# Designing a Minibinder for an AraC-like Ligand Binding Domain

The target is an AraC-like ligand binding domain protein from Burkholderia oklahomensis, possibly represented here by a single domain. The binder is a helical miniprotein of 65 residues.

Target sequence: MRAEYPREHVRYWRTPLLPDADFVTATYRDHAFAPHWHDAYTIPVIEAGAERYTCRGGAYVADTGSIPVINPGEIHTGSRAAEDGWRYRVSYVPVDFIHALADEIAGTPQPAPWFRLDVIHDADLAARLVVAHRLMEASGTTALRAAADRADHARLGADLAPAGGGASASRVAGGPPWGAIPPHGWLSG

Starting binder sequence: MRRFIKRIYRYFDMLTSLFSDSDLLKFLYFVIAFKNNDDDDDDRFDRAVDRFMKRIKRRLRKRRR

Computed backbone of the complex, before any changes:
């Protein structure tokens, strides 16, 4: 008898409710991310399993119910930390959007925030973030259309990504490139 | 400090039933950003939440007019 692991899949989507953000719903096990970065805040929430990653001189494990925030420009990796891999939802949130929230928090103009925390461990917050993702994902034909349009761009992202050991996937759900390719591009492992 | 945390989640529940999904997501990113930058300063958080909620309430009143 063989152990059966969850199937790997990736769904890219967008919503008119936050039109400049990109969203990912994914399950991974054998795939590993080479060092890379984005020009947006990366805000994942781990729904199941655990992901190991490195970022700016540290090594971390993000387990179920955690939120490992990554700042724009931060070089990072990703691979499984649990035998079954991990499942998560990721938002790639524009700098201007988070900047406006920082202004609201402070009540006066602020510089764009830099998240200094490694991993936010707050299962209630994580669960609520998953609810918000599900509501937005379900809400629009525009999300389905944006995902379909981005499938045509997945080939461009694959051309820029270094060959890792993972499958460069033609994602079924209209896989965008991993966000905007940062000016420095992917870093080869 | 539990009273403060319960108030956060009461606002979340109100937003899920009454407001747009973008207001809900904004509130969650607001909480995430606040947790990163402060170490449990309840007064500062309360003031920030009051400003955020006042903006939402004003938006709702304008739509009614």
């Amino acid at each position: 008898m063989r152990a059966e692991y969850p199937r790997e899949h990736v769904r890219y989507w967008r919503t008119p409710l936050l039109p400049d953000a990109d969203f990912v719903t994914a399950t991974y096990r054998d795939h590993a991310f080479a060092p890379h970065w984005h020009d947006a805040y990366t805000i994942p929430v781990i729904e199941a399993g655990a992901e190991r990653y490195t970022c700016r001189g540290g090594a971390y494990v993000a387990d179920t119910g955690s939120i490992p925030v990554i700042n724009p420009g931060e070089i990072h990796t990703g691979s499984r930390a649990a035998e079954d891999g991990w499942r998560y939802r990721v938002s790639y949130v524009p700098v201007d959007f988070i900047h406006a929230l920082a202004d609201e928090i402070a009540g006066t103009p602020q510089p764009a925030p830099w998240f200094r925390l490694d991993v936010i461990h707050d299962a209630d917050l994580a669960a609520r973030l998953v609810v918000a993702h599900r509501l937005m994902e379900a809400s629009g034909t525009t999300a389905l259309r944006a995902a379909a349009d981005r499938a045509d761009h997945a080939r461009l992202g694959a051309d820029l990504a270094p060959a890792g050991g993972g499958a460069s996937a033609s994602r079924v759900a209209g896989g965008p490139p991993w966000g905007a390719i940062p000016p420095h591009g992917w870093l080869s492992g | 400090m539990r009273r403060f945390i319960k108030r956060i989640y009461r606002y979340f529940d109100m937003l899920t039933s009454l407001f747009s999904d973008s207001d809900l997501l904004k509130f969650l990113y607001f909480v995430i950003a606040f947790k990163n930058n402060d170490d449990d300063d309840d007064d500062r958080f309360d003031r920030a939440v009051d400003r955020f909620m006042k903006r939402i309430k004003r938006r709702l009143r304008k739509r009614r007019r």

The target site includes helical residues from Phe97 to Ala106 and from Asp124 to Met136, the loop between them, and nearby strands and loops. All structures and binding outcomes are computational estimates, and none has been measured. Each mutant is compared with its parent, the best design so far. The first parent is the starting binder, which has no reliably modelled position on the target.

## 1. Positions 9 and 51

Binder tyrosine 9, in helix 1, is mutated to leucine, and arginine 51, in helix 3, to serine; neither has defined contacts in the parent. The pair is likely a setback. The mutant also lacks a reliable placement, so contacts cannot explain the decline.

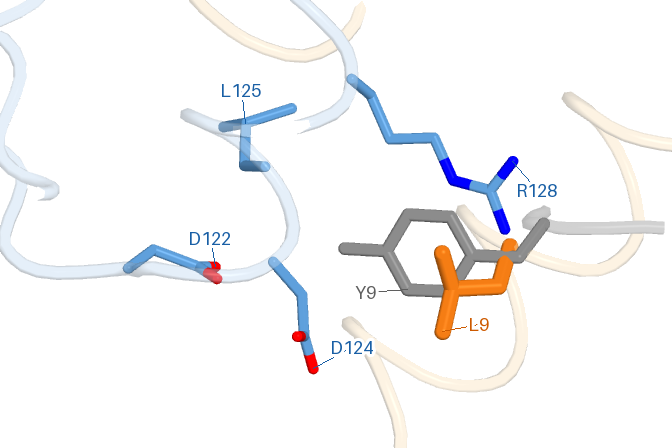
Tyrosine 9 to leucine near target Asp122, Asp124, Leu125 and Arg128, with the old side chain gray, the new one orange and target residues blue. Throughout, dashed lines are the polar contacts of just the one model drawn; the description keeps to bonds found in a majority of the models.

## 2. Position 24

Binder leucine 24, in helix 2 and without defined contacts, becomes lysine. If tested, this mutant should come out level with the parent. Lys24 finds no consistent partner, which may explain the indifference, and the mutation is not kept.

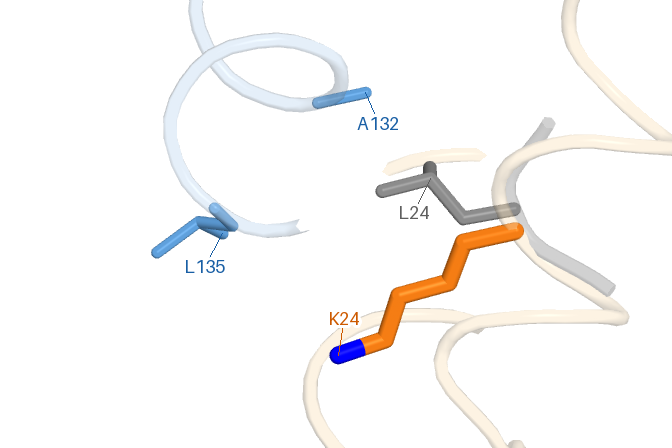
Leucine 24 to lysine near target Ala132 and Leu135.

## 3. Positions 21, 25 and 35

Binder helix 2, its contacts still undefined, receives aspartate 21 to proline, leucine 25 to phenylalanine and lysine 35 to alanine. Following these mutations, the complex shows essentially unchanged predicted binding, and the parent stays. Pro21 meets target Leu17, Leu135 and Met136; Phe25 meets target Leu18, Phe23, Leu129, His133 and Met136; and Ala35 grazes target Leu117. These contacts do not explain the absence of a gain.

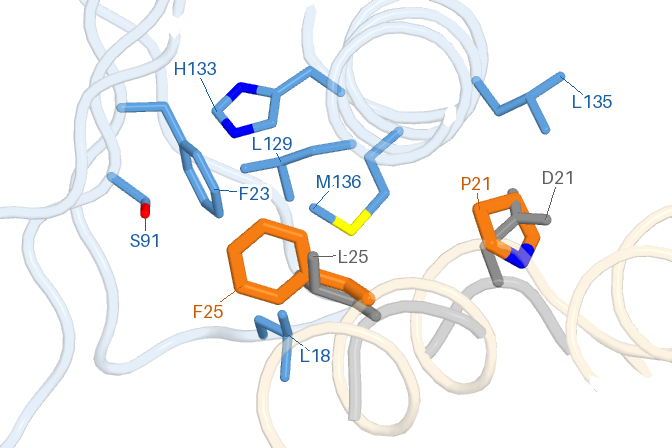
Leucine 25 to phenylalanine and aspartate 21 to proline near target Leu18, Phe23, Leu129, Leu135 and Met136.

## 4. Position 21

Binder aspartate 21, with no defined partners, is mutated to proline alone. This is likely an improvement, and the mutant becomes the parent. Pro21 again rests against target Leu17, Leu135 and Met136, a nonpolar patch that plausibly prefers a hydrocarbon ring to a carboxylate. The accompanying mutations in mutant 3 apparently offset this benefit.

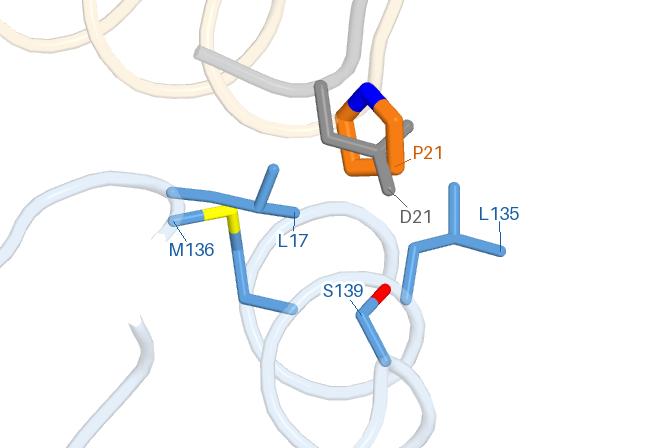
Aspartate 21 to proline near target Leu17, Leu135 and Met136.

## 5. Position 9

Binder tyrosine 9, which hydrogen-bonds to target Asp122 and lies against Asp124, Leu125 and Arg128, becomes leucine. In a test, the mutant should roughly match the parent, which is retained. Leu9 touches only target Arg128, suggesting that the tyrosine's other contacts add little.

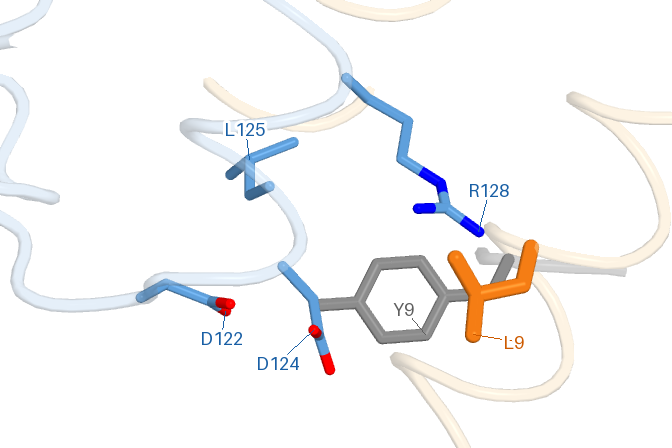
Tyrosine 9 to leucine near target Asp122, Asp124, Leu125 and Arg128.

## 6. Positions 12 and 25

Binder phenylalanine 12, against target Arg128, becomes leucine, while leucine 25, against target Phe23, Ala132 and Met136, becomes glutamate. The complex shows severely impaired predicted binding, and the binder loses its reliable placement. Burying a carboxylate among nonpolar side chains is a probable cause, although neither mutation is isolated.

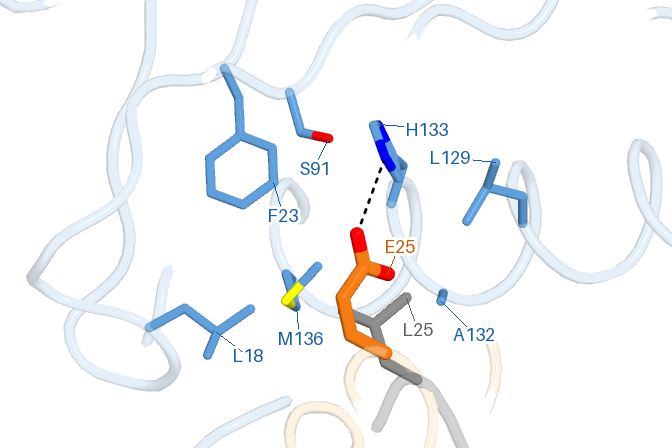
Leucine 25 to glutamate near target Phe23, Leu129, Ala132 and Met136.

## 7. Position 32

Binder isoleucine 32, which contacts target Phe115 and Ile120, is mutated to lysine. This is likely a major setback. No dependable binding arrangement remains, presumably because this hydrophobic region cannot compensate for stripping water from a charged amine.

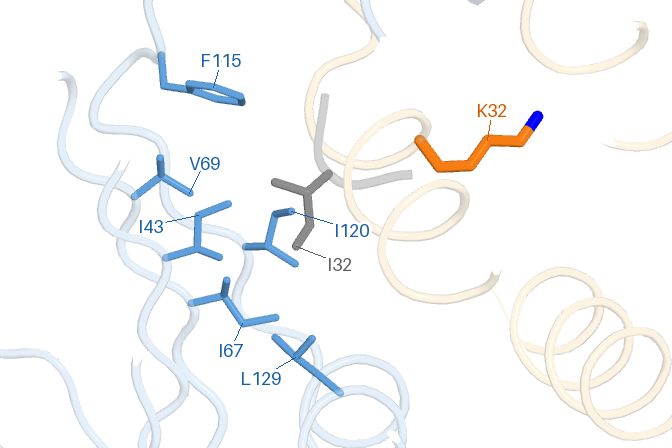
Isoleucine 32 to lysine, superimposed on the parent's pose, near target Ile67, Phe115 and Ile120.

## 8. Positions 22 and 48

Binder serine 22, beside target Leu17 and Met136, and alanine 48, beside target Ile105, both become leucine. If tested, the mutant should come out ahead of the parent, and both mutations are carried forward. Leu22 contacts target Leu18, Phe97 and Met136, while Leu48 contacts target Ile105 and Leu187. Binder Lys26 gains a salt bridge to target Glu104, although binder Asn36 loses a hydrogen bond. Greater nonpolar burial may explain the gain, but neither leucine can be credited alone.

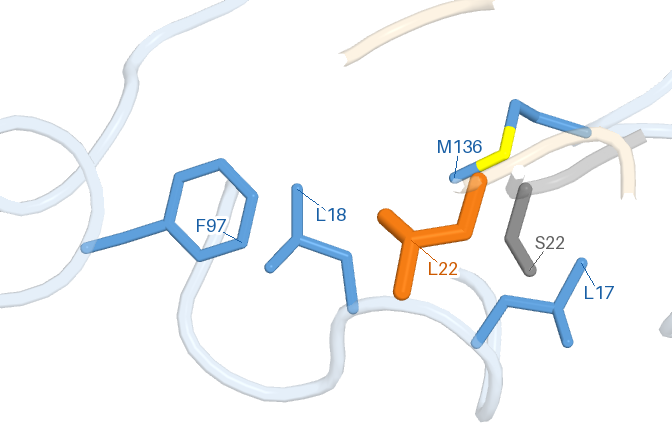
Serine 22 to leucine near target Leu17, Leu18, Phe97 and Met136.

## 9. Positions 9, 29, 37 and 44

The binder receives tyrosines 9 and 29 to leucine, asparagine 37 to aspartate and arginine 44 to proline. In the parent, Tyr9 contacts target Asp124, Leu125 and Arg128, while Tyr29 sits among target Ile43, Val93, Phe97 and Leu101 and hydrogen-bonds to Ser91. Asn37 and Arg44 hydrogen-bond to the target backbone at Trp114 and Leu187, respectively.

Following these mutations, predicted binding is greatly impaired. Leu9 holds only target Arg128, Leu29 only target Ile43, Asp37 skims target Arg116, and Pro44 has no stable partner. The combined loss of packing and hydrogen bonds may be responsible, and proline could also disturb helix 3.

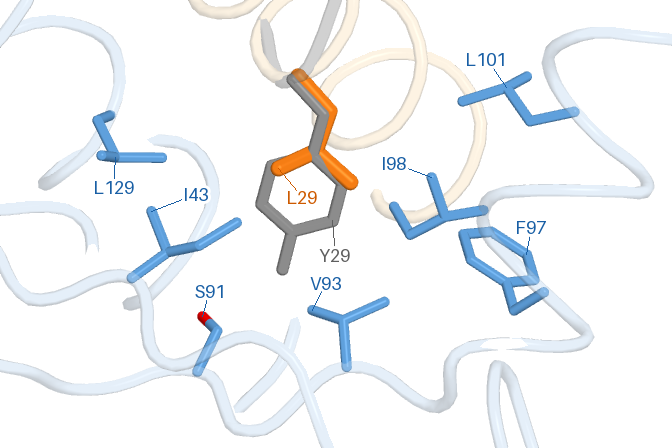
Tyrosine 29 to leucine near target Ile43, Ser91, Val93, Phe97 and Leu101.

## 10. Positions 32, 38 and 51

Binder isoleucine 32, among target Ile67, Phe115, Ile120 and Leu125, becomes arginine. Aspartate 38, an unengaged loop residue, becomes leucine, and arginine 51, hydrogen-bonded to the target backbone at Ile105 and Ala106, becomes tryptophan. The combination is likely a large setback. The binder can no longer be placed reliably, echoing mutant 7 and pointing to charge at position 32, though the other mutations may contribute.

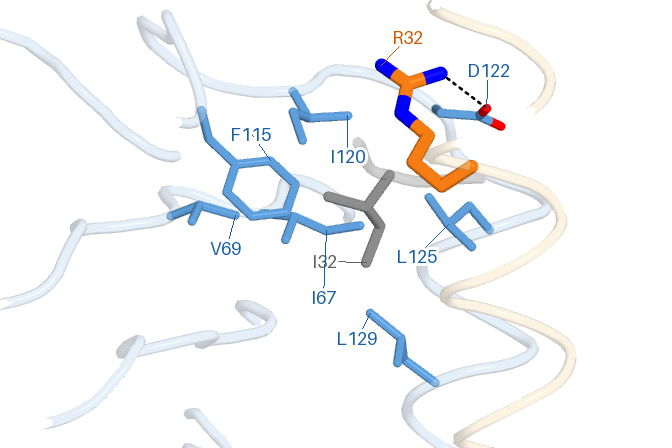
Isoleucine 32 to arginine near target Ile67, Phe115, Ile120 and Leu125.

## 11. Positions 9 and 33

Binder tyrosine 9, against target Asp124, Leu125 and Arg128, becomes leucine, and alanine 33, against target Phe115 and Trp186, becomes phenylalanine. A test should find this mutant level with the parent, so it is not adopted. Leu9 keeps target Arg128, and Phe33 meets target Pro113 and Phe115. Since Leu9 alone appears neutral, the added ring probably offers little in this background.

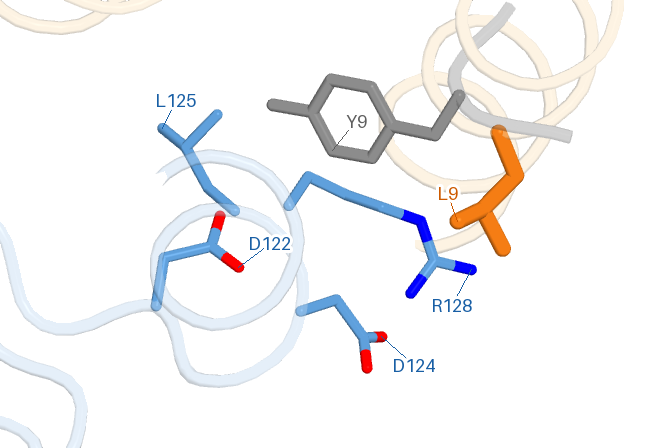
Tyrosine 9 to leucine near target Asp124, Leu125 and Arg128.

## 12. Positions 28, 44, 52 and 55

The binder mutations are leucine 28 to alanine, arginine 44 to lysine, phenylalanine 52 to methionine and arginine 55 to glutamate. Originally, Leu28 contacts target Arg128 and Leu129, Arg44 bonds to target Leu187, Phe52 brushes target Leu101 and Ile105, and Arg55 meets target Glu104.

The mutated complex shows impaired predicted binding. Ala28 retains only target Leu129, and the other new residues make no lasting contact. Reduced packing and an acidic residue near target Glu104 are both plausible causes.

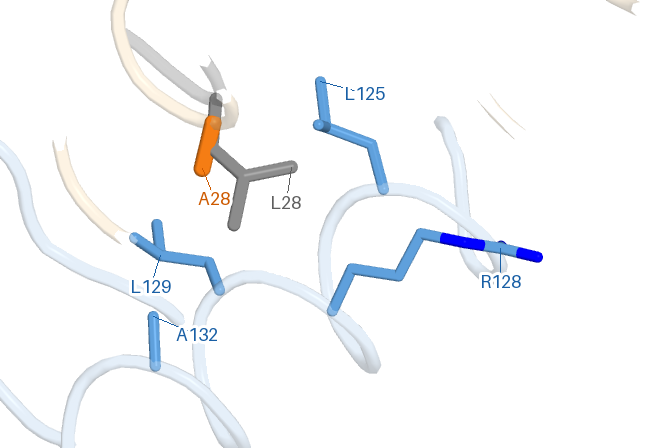
Leucine 28 to alanine near target Leu125, Arg128, Leu129 and Ala132.

## 13. Positions 6, 21 and 24

Binder lysine 6, grazing target Asp124, becomes leucine; proline 21, on target Leu17, Leu135 and Met136, becomes methionine; and leucine 24, on target Ala132, becomes tryptophan. Together these are likely a setback. Leu6 is unengaged, Met21 adds target Ala132, and Trp24 finds no additional partner. Binder Tyr9, Leu22 and Leu25 lose some packing, suggesting that the added bulk shifts the fit.

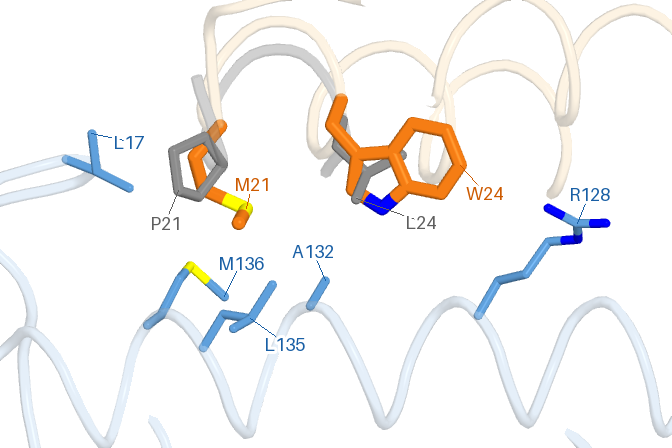
Proline 21 to methionine and leucine 24 to tryptophan near target Leu17, Ala132, Leu135 and Met136.

## 14. Positions 9, 13, 30 and 52

The binder receives tyrosine 9 to arginine, aspartate 13 to serine, phenylalanine 30 to methionine and phenylalanine 52 to glutamine. In the parent, Tyr9 lies against target Arg128, with which Asp13 forms a salt bridge. Phe30 contacts target Ile105 and Leu187, and Phe52 lightly touches target Leu101 and Ile105.

If tested, this mutant should fall behind the parent. Arg9 approaches the like charge of target Arg128, Ser13 loses the salt bridge, Met30 keeps only target Ile105, and Gln52 skims target Glu104. Repulsion and thinner packing may both contribute.

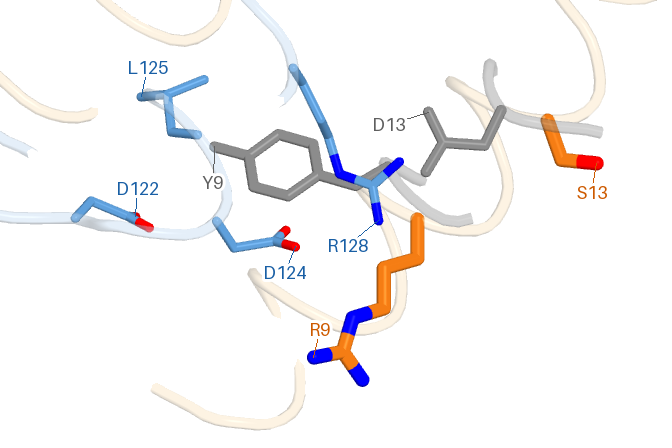
Tyrosine 9 to arginine and aspartate 13 to serine near target Asp124, Leu125 and Arg128.

## 15. Positions 24, 29, 45 and 48

Binder leucine 24, on target Ala132, becomes alanine, and tyrosine 29, reaching target Ile43, Ser91, Val93, Phe97 and Leu101, becomes leucine. The unengaged phenylalanine 45 becomes tyrosine, and leucine 48, on target Ile105 and Leu187, becomes valine.

Following these mutations, the complex shows improved predicted binding, and all four enter the parent. Ala24 has no regular partner, Leu29 contacts target Phe97 and Leu101, and Tyr45 and Val48 share target Ile105. Binder Phe12, Thr16 and Leu28 gain target Ala132, Leu135 and Leu125, respectively, so smaller side chains may let the helices settle differently. Leu29 also occurs in mutant 9, suggesting that its companions or background account for that decline.

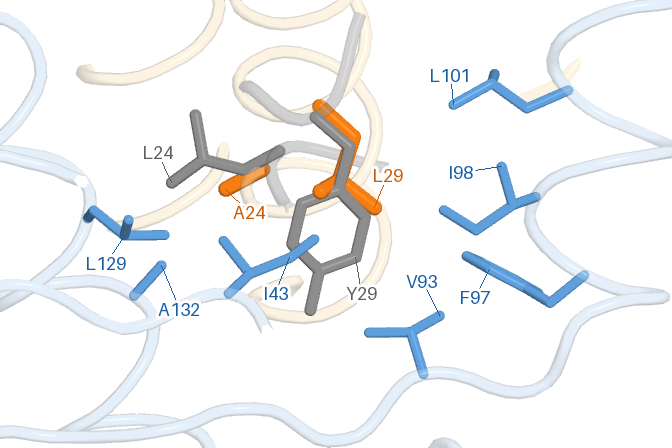
Tyrosine 29 to leucine and leucine 24 to alanine near target Phe97, Leu101 and Ala132.

## 16. Positions 25, 33 and 36

Binder leucine 25, now only brushing target Leu129, Ala132 and Met136, and alanine 33, on target Trp186, both become phenylalanine. Asparagine 36, hydrogen-bonded to the target backbone at Trp114 and Arg116, becomes aspartate.

The set is likely an improvement and is carried forward. Phe25 packs against target Ser91, Val93, Leu129, Ala132 and Met136, and Phe33 against target Ile98, Ala102, Ile105, Pro113 and Phe115. Asp36 hydrogen-bonds to the target backbone at Arg116 and Leu117. Both rings appear earlier in neutral mutants, so they may exploit room left by the smaller binder Leu29, or the aspartate may supply the benefit.

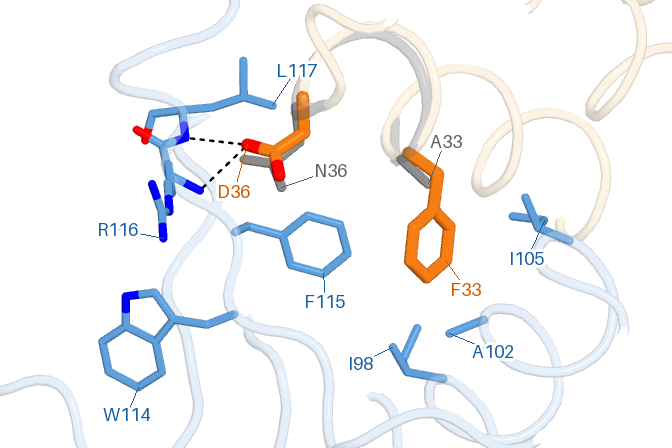
Asparagine 36 to aspartate and alanine 33 to phenylalanine near target Ile98, Ile105, Phe115, Arg116 and Leu117.

## 17. Positions 26 and 48

Binder lysine 26, on target Phe97, becomes arginine, and valine 48, on target Glu104 and Ile105, becomes leucine. If tested, the mutant should come out far behind the parent. Arg26 adds target Leu101 and a salt bridge to Glu104, Leu48 keeps only target Ile105, and binder Arg51 loses its salt bridge and hydrogen bond to target Glu104. Since Leu48 is accommodated in mutant 8, competition between the arginines is one possibility, but the contacts do not fully explain so large a decline.

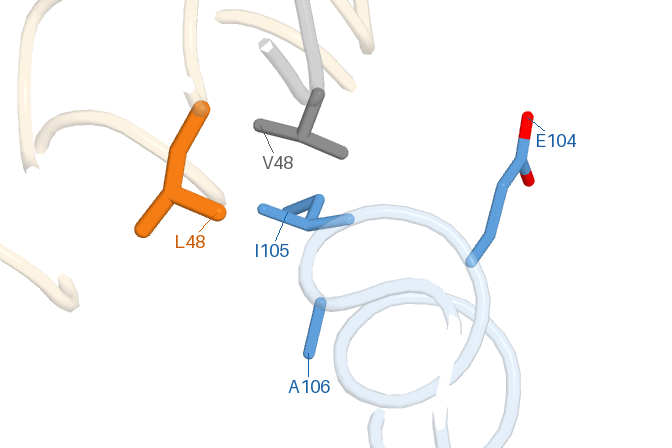
Valine 48 to leucine near target Glu104, Ile105 and Ala106.

## The resulting design and the target's preferences

Mutant 16 is the best design overall, with predicted binding far better than that of the starting binder.

Final binder sequence: MRRFIKRIYRYFDMLTSLFSPLDAFKFLLFVIFFKDNDDDDDDRYDRVVDRFMKRIKRRLRKRRR

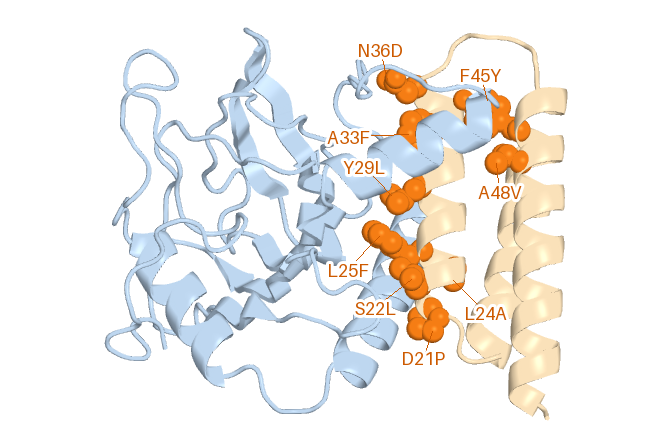
The final complex, with the target pale blue, the binder pale orange and side chains that differ from the start as orange spheres.

The predictions favor a hydrophobic face on binder helix 2 as the core of the interface. Single mutations support proline at 21, against target Leu17, Leu135 and Met136, and a nonpolar residue such as isoleucine at 32, against target Phe115 and Ile120. Support is only collective for leucines at 22, 28 and 29, a small residue at 24, phenylalanines at 25, 30 and 33, and an aspartate at 36 that accepts hydrogen bonds from the target loop.

On the flanks, the favored binder sets Tyr45 and a compact Val48 against target Ile105, and pairs Arg51 and Arg55 with target Glu104 and Lys35 with target Asp122. Binder helix 1 adds packing through Phe12 and Thr16, while position 9 accepts tyrosine or leucine. The predictions argue against positive charge at binder position 32 and, less directly, against an acid at 25 or 55, arginine at 9, added bulk at 21 and 24 together, and Arg26 combined with Leu48.